# Nanobody design against a bacterial peptidoglycan binding-like domain-containing protein

Target sequence: MLLSLKQTLNQDSPADPNDVLQVKKALIKTGHYDLPDYGLTPYPDTILFTAIKNFQKDSGLKVNGIICPHGKTIAKLNEELNKENPGVKSPIIRCPQCGGPHGGSKGDLCPDCDAKS

Starting nanobody, numbered sequentially along the chain: QVQLVESVGGLVQPGDSLRLSCAASGPIDDDYLFAWFRQVPGKEREFVSHIYGRHNTKYADSVEGRFTISRDSAKRTVYLQMNTLAPEDTAAYYCAATDDLLGYLGGPEAYTSWGQGTLVTVSS

All structures and binding outcomes here are computed predictions, and none was checked by experiment.

## The target's K25–K29 helix and adjoining loop

The first candidate was Y52->A + G103->K + L105->G. In the starting design, the initial baseline, the binder's Y52 lay against target K25, I28 and K29. G103 made a backbone hydrogen bond with target G39, while L105 touched L35 and G39 and bonded to D37 through its backbone. The candidate was a far poorer predicted binder, with no reliable placement on the target. Removing a ring and a leucine together probably cost too much nonpolar contact.

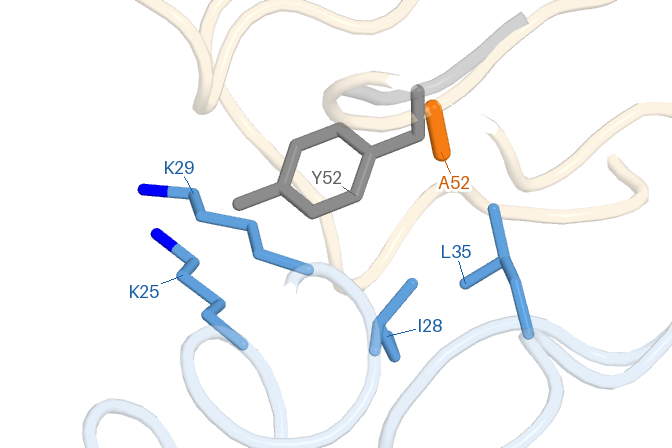
Y52->A overlaid on the baseline pose near target K25, I28, K29 and L35, with the old side chain gray, the new one orange and target residues blue. These views use one predicted model apiece and draw its polar contacts as dashes; the text goes by what most predictions agree on, which may be fewer bonds.

Next came D30->Q + D99->Q + L101->M. The binder's D30 had a salt bridge with target K29 and a hydrogen bond to N85, D99 grazed K25, and L101 rested on K25 and L40, sharing a backbone hydrogen bond with L40. This was a comparable predicted binder, and the baseline stayed. Q30 made only glancing contacts, but Q99 gained a backbone hydrogen bond to K25, and M101 kept the leucine's contacts while reaching L35. Binder V8 also gained a backbone bond to target D112. Gains and losses may have cancelled.

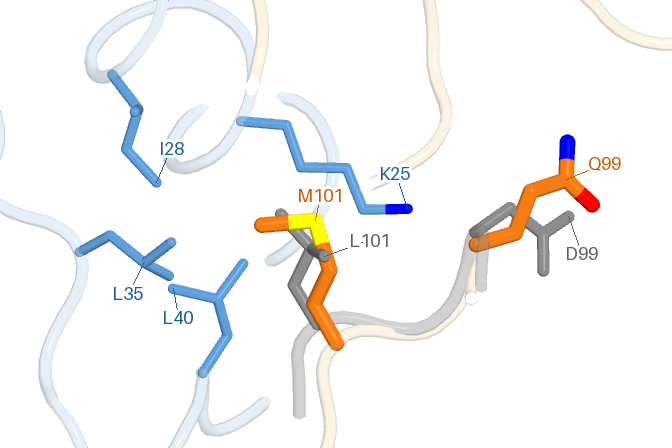
L101->M and D99->Q beside target K25, I28, L35 and L40, with the old binder overlaid on the new pose.

D31->K + L105->V altered the binder's other salt bridge to target K29 and the leucine beside L35. The result was a far poorer predicted binder whose position was uncertain. Lysine would put a positive charge next to K29, and valine has less reach than leucine, so either could have been responsible.

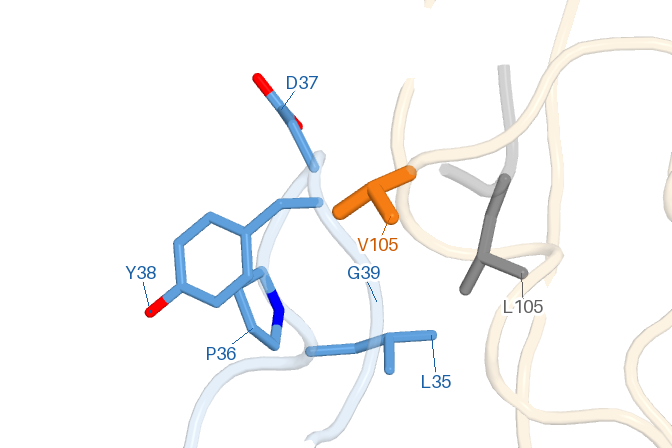
L105->V overlaid on the baseline pose beside target L35 through G39.

Y52->W + R54->I + L101->I changed the binder's contacts with the target's K25–K29 helix, E84 and L40. It proved a much poorer predicted binder, and no dependable complex emerged. The larger tryptophan or the differently branched isoleucine at 101 may have fitted badly against the helix.

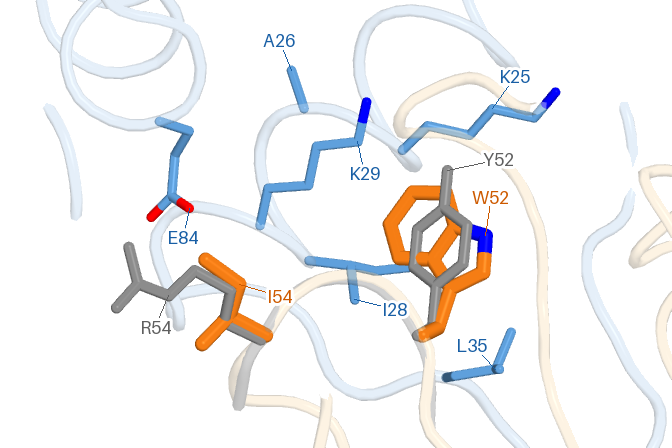
Y52->W and R54->I overlaid on the baseline pose near target K25, I28, K29 and E84.

## CDR3 along the target's L35–L40 loop

In R54->K + L101->F + Y104->F, the binder residues replaced were the arginine against target E84, the leucine on K25 and L40, and a tyrosine that brushed D37 and Y38. This made a far poorer predicted binder that could not be placed with confidence. The mutations at 54 and 104 were chemically mild, so suspicion fell on the rigid ring at 101, though it was never tested alone.

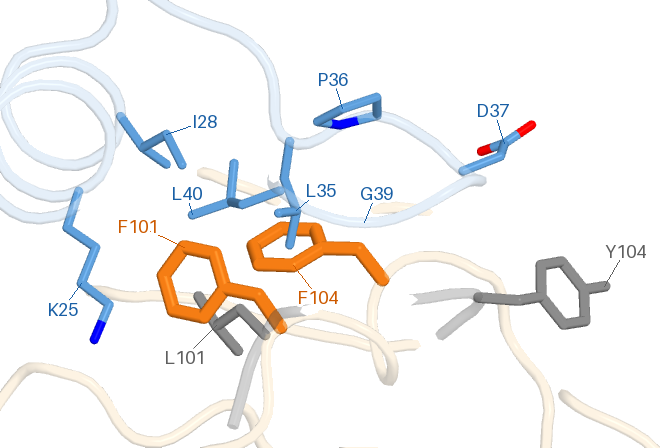
L101->F and Y104->F overlaid on the baseline pose near target K25, L35, D37 and L40.

L101->S + G103->W + L105->S replaced the binder residues whose backbones bonded to target L40, G39 and D37. Again the candidate was a far poorer predicted binder, without a settled binding position. Serine can make the same backbone bonds, but it probably could not replace the leucines' cover over target L40 and L35. The tryptophan's share was unclear.

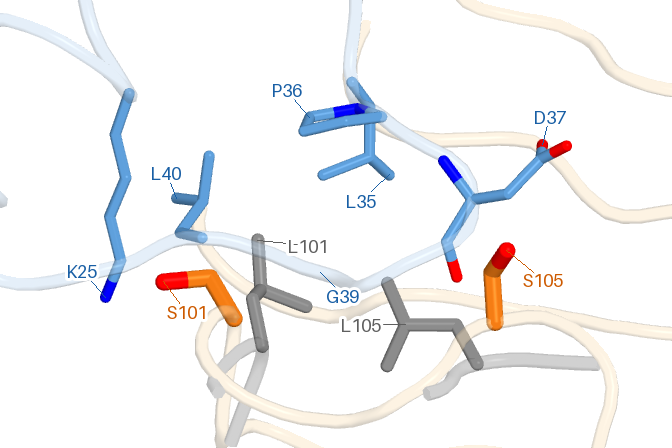
L105->S and L101->S overlaid on the baseline pose near target K25, L35, D37 and L40.

## CDR1 and the edges of the site

D31->N + R54->L + Y104->E involved the binder's salt bridge to target K29, its contact with E84 and its light touch on D37 and Y38. The candidate was about as good a predicted binder as the baseline, which was kept. In a shifted pose, N31 hydrogen-bonded to K29, L54 lay against N85, and E104 remained peripheral. The D30–N85 and G103–G39 hydrogen bonds disappeared. A neutral hydrogen-bonding group at 31 thus seemed tolerable in this combination.

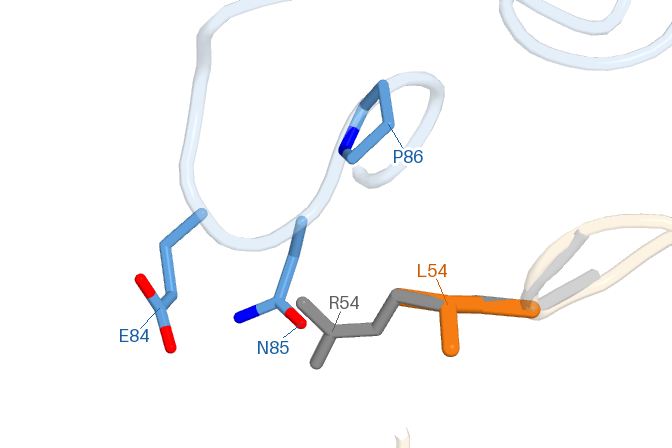
R54->L beside target E84, N85 and P86.

D30->N + L102->N changed the binder aspartate that engaged target K29 and N85, and the leucine that sat on L21 and L40. It was a poorer predicted binder. N30 traded its earlier bonds for a hydrogen bond to the backbone of E84, and N102 only skimmed L40. Since a comparable candidate had also lost the D30 salt bridge, the likelier cost was a polar amide facing two target leucines.

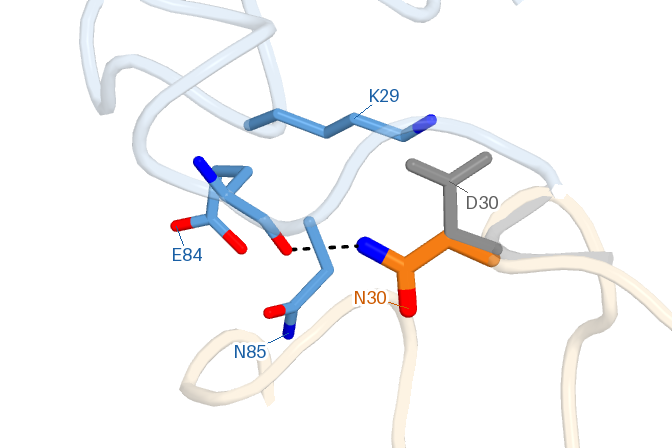
D30->N near target K29, E84 and N85, with the old binder overlaid on the new pose.

D31->N + L102->A + L105->I revisited the binder's contacts with target K29, with L21 and L40, and with L35, G39 and D37. A poorer predicted binder resulted. N31 again hydrogen-bonded to K29, and I105 held L35 and the backbone bond to D37, but A102 scarcely reached L40. Binder Y52 gained contact with L35, while D30 lost its bond to N85. Alanine was probably too short for the nonpolar patch, though isoleucine may have contributed.

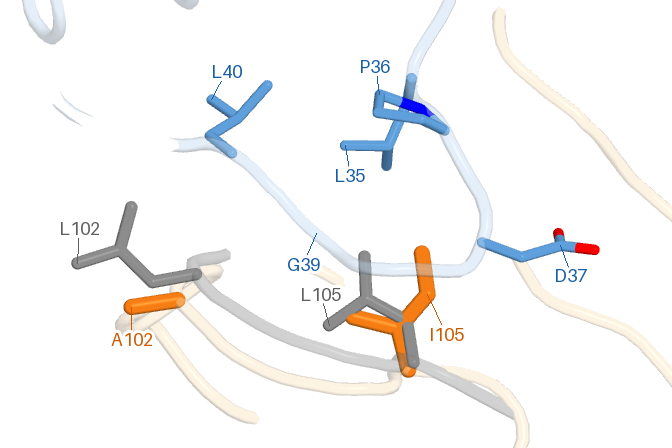
L105->I and L102->A near target L35, D37, G39 and L40, with the old binder overlaid on the new pose.

## CDR2 and CDR3 around the target's D37

K58->R + G103->N acted on the binder's salt bridge with target D37 and its backbone bond with G39. This candidate was a far poorer predicted binder, with no trustworthy pose. Arginine preserves the charge, which made asparagine the more likely cause, but the contacts did not explain the loss.

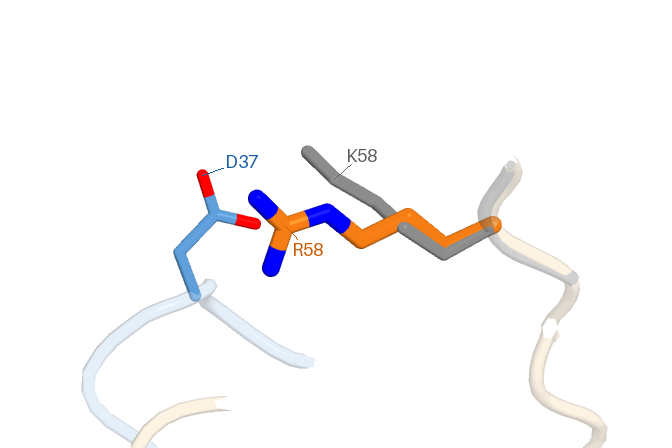
K58->R overlaid on the baseline pose beside target D37.

Y52->F + L105->T changed the binder's ring on target K25, I28 and K29 and its leucine on L35 and G39. The pair gave a poorer predicted binder. F52 kept the tyrosine's contacts, whereas T105 lost the backbone bond and hardly met D37. The pose shifted, bringing binder Y104 onto G39 but breaking the L102–L40 contact and the G103–G39 bond. The small, polar threonine probably loosened CDR3's hold on the loop.

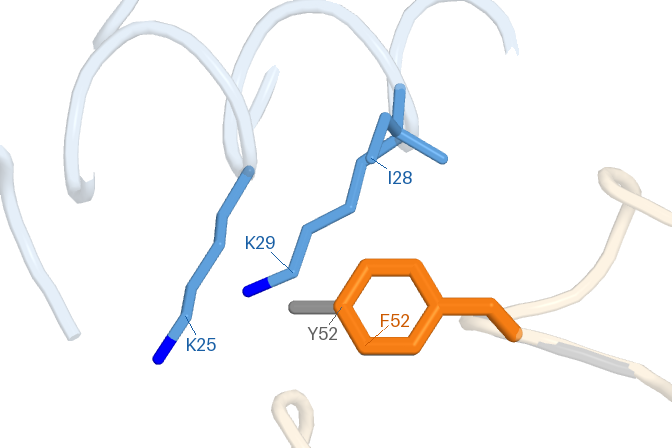
Y52->F against target K25, I28 and K29, with the old binder overlaid on the new pose.

## The flanks near the target's P42 and E84

R54->Y + L102->M replaced the binder's arginine against target E84 and its leucine on L21 and L40. It was a better predicted binder and became the baseline. As the pose shifted, Y54 settled against N85 and P86, and M102 spanned L21 and P42, although D30 lost its bond to N85. Aromatic rings pair well with proline, and methionine is long, flexible and nonpolar, so either mutation could have helped.

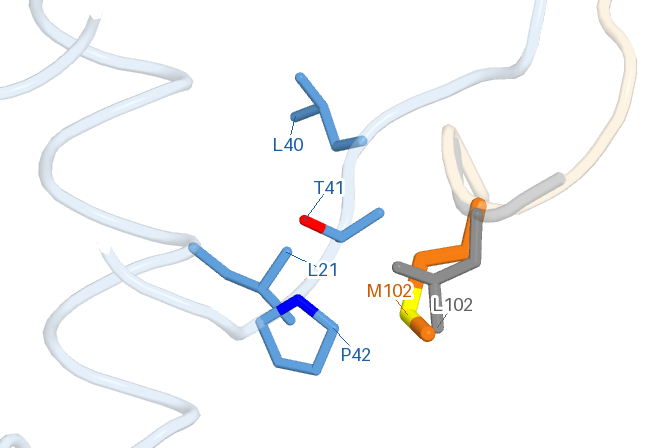
L102->M among target L21, L40, T41 and P42.

H55->R + K58->R + G106->L was built on that baseline. There, the binder's H55 touched target G87, K58 lay against D37 and formed a salt bridge with it, and G106 just grazed D37. This too was a better predicted binder, and the mutations were carried forward. R55 reached V88, and both R58 and L106 pressed against D37. Added contact surface may have outweighed the loss of the salt bridges from position 58 to D37 and from D30 to K29.

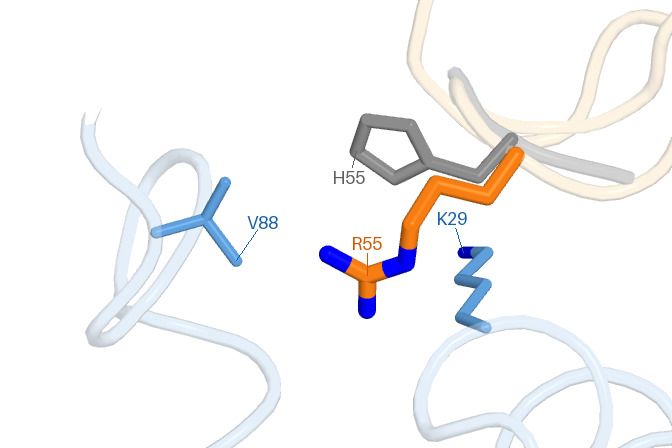
H55->R near target K29 and V88, with the old binder overlaid on the new pose.

Then came D31->W + Y54->Q + M102->F. The binder's D31 still formed its salt bridge with target K29, Y54 no longer had a steady partner, and M102 lay on L21 and P42. The candidate was a poorer predicted binder and was dropped. In a shifted pose, W31 spread over M1, K25, A26, K29 and L81, Q54 brushed E84, and F102 touched L21 and L40. D30 gained a backbone bond to K29. The broader contact may not have repaid the loss of a polar partner for K29 at position 31.

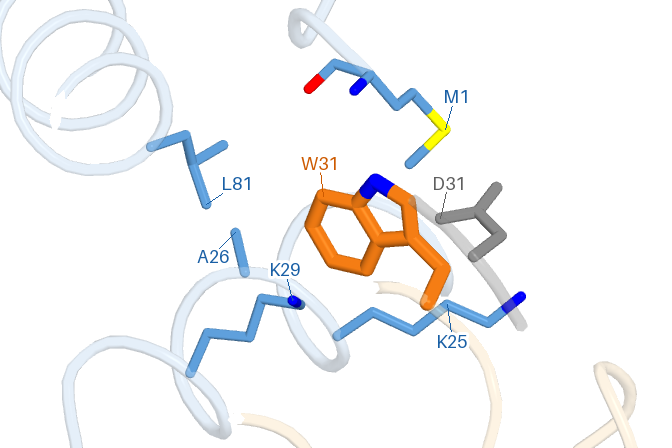
D31->W among target M1, K25, A26, K29 and L81.

N56->A + G103->Y + G107->A changed the binder's asparagine against target I28, the glycine bonded to G39, and a glycine with no lasting target contact. It was a better predicted binder and became the baseline. A56 only grazed I28, Y103 kept the backbone bond to G39, and A107 stayed clear of the target. The pose shifted, and Y52 regained contact with K25. These contacts hardly explained the gain, though replacing two glycines may have stiffened CDR3. Position 103 could evidently accept a large side chain in this setting.

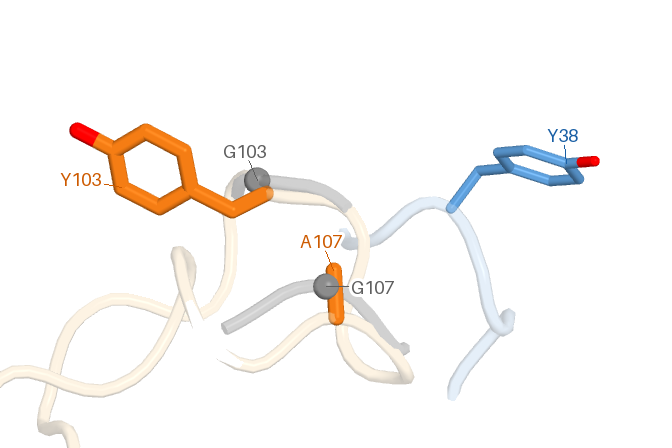
G103->Y and G107->A with target Y38.

## What the target wants from a binder

That last candidate was the best overall and a far better predicted binder than the start, with a confidently modelled interface. It carried R54->Y + H55->R + N56->A + K58->R + L102->M + G103->Y + L106 in place of G106, together with G107->A.

Final sequence: QVQLVESVGGLVQPGDSLRLSCAASGPIDDDYLFAWFRQVPGKEREFVSHIYGYRATRYADSVEGRFTISRDSAKRTVYLQMNTLAPEDTAAYYCAATDDLMYYLLAPEAYTSWGQGTLVTVSS

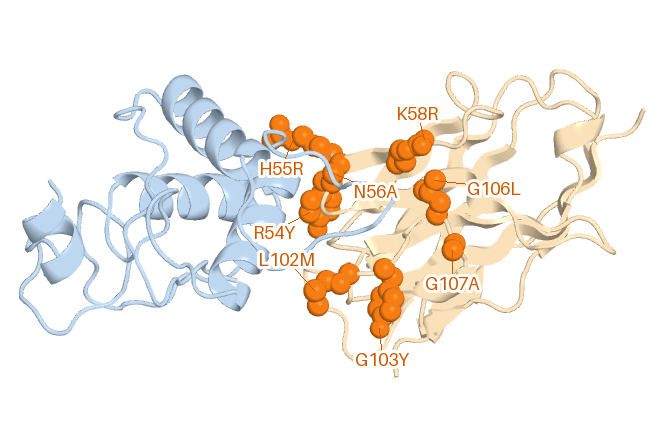
The final complex, with the target pale blue, the binder pale orange and side chains that differ from the start as orange spheres.

The predictions favored a CDR3 laid along the target's L35–L40 loop, with backbone hydrogen bonds from binder positions 101, 103 and 105 to target L40, G39 and D37. Nonpolar side chains supported this arrangement: leucine at 101 against L40 (methionine appeared tolerable), methionine at 102 against P42, and leucine at 105 against L35 and G39. Binder Y104 and L106 added cover around D37, and Y104 also met Y38.

Outside CDR3, the predictions favored a tyrosine-sized ring at binder position 52 against target K25, I28 and K29, with complementary charges around it. In the final model, binder D31 paired with K29, R55 with E84 and R58 with D37, while Y54 lay against E84 and D30 contacted K29 and N85.

The choices to avoid were small or polar residues at binder positions 101, 102 and 105, branched or aromatic replacements for L101 and L105 where tried, alanine or tryptophan at 52, and lysine or tryptophan at 31. Each appeared only in poorer predicted binders, but always alongside other mutations, so these preferences remain inferences.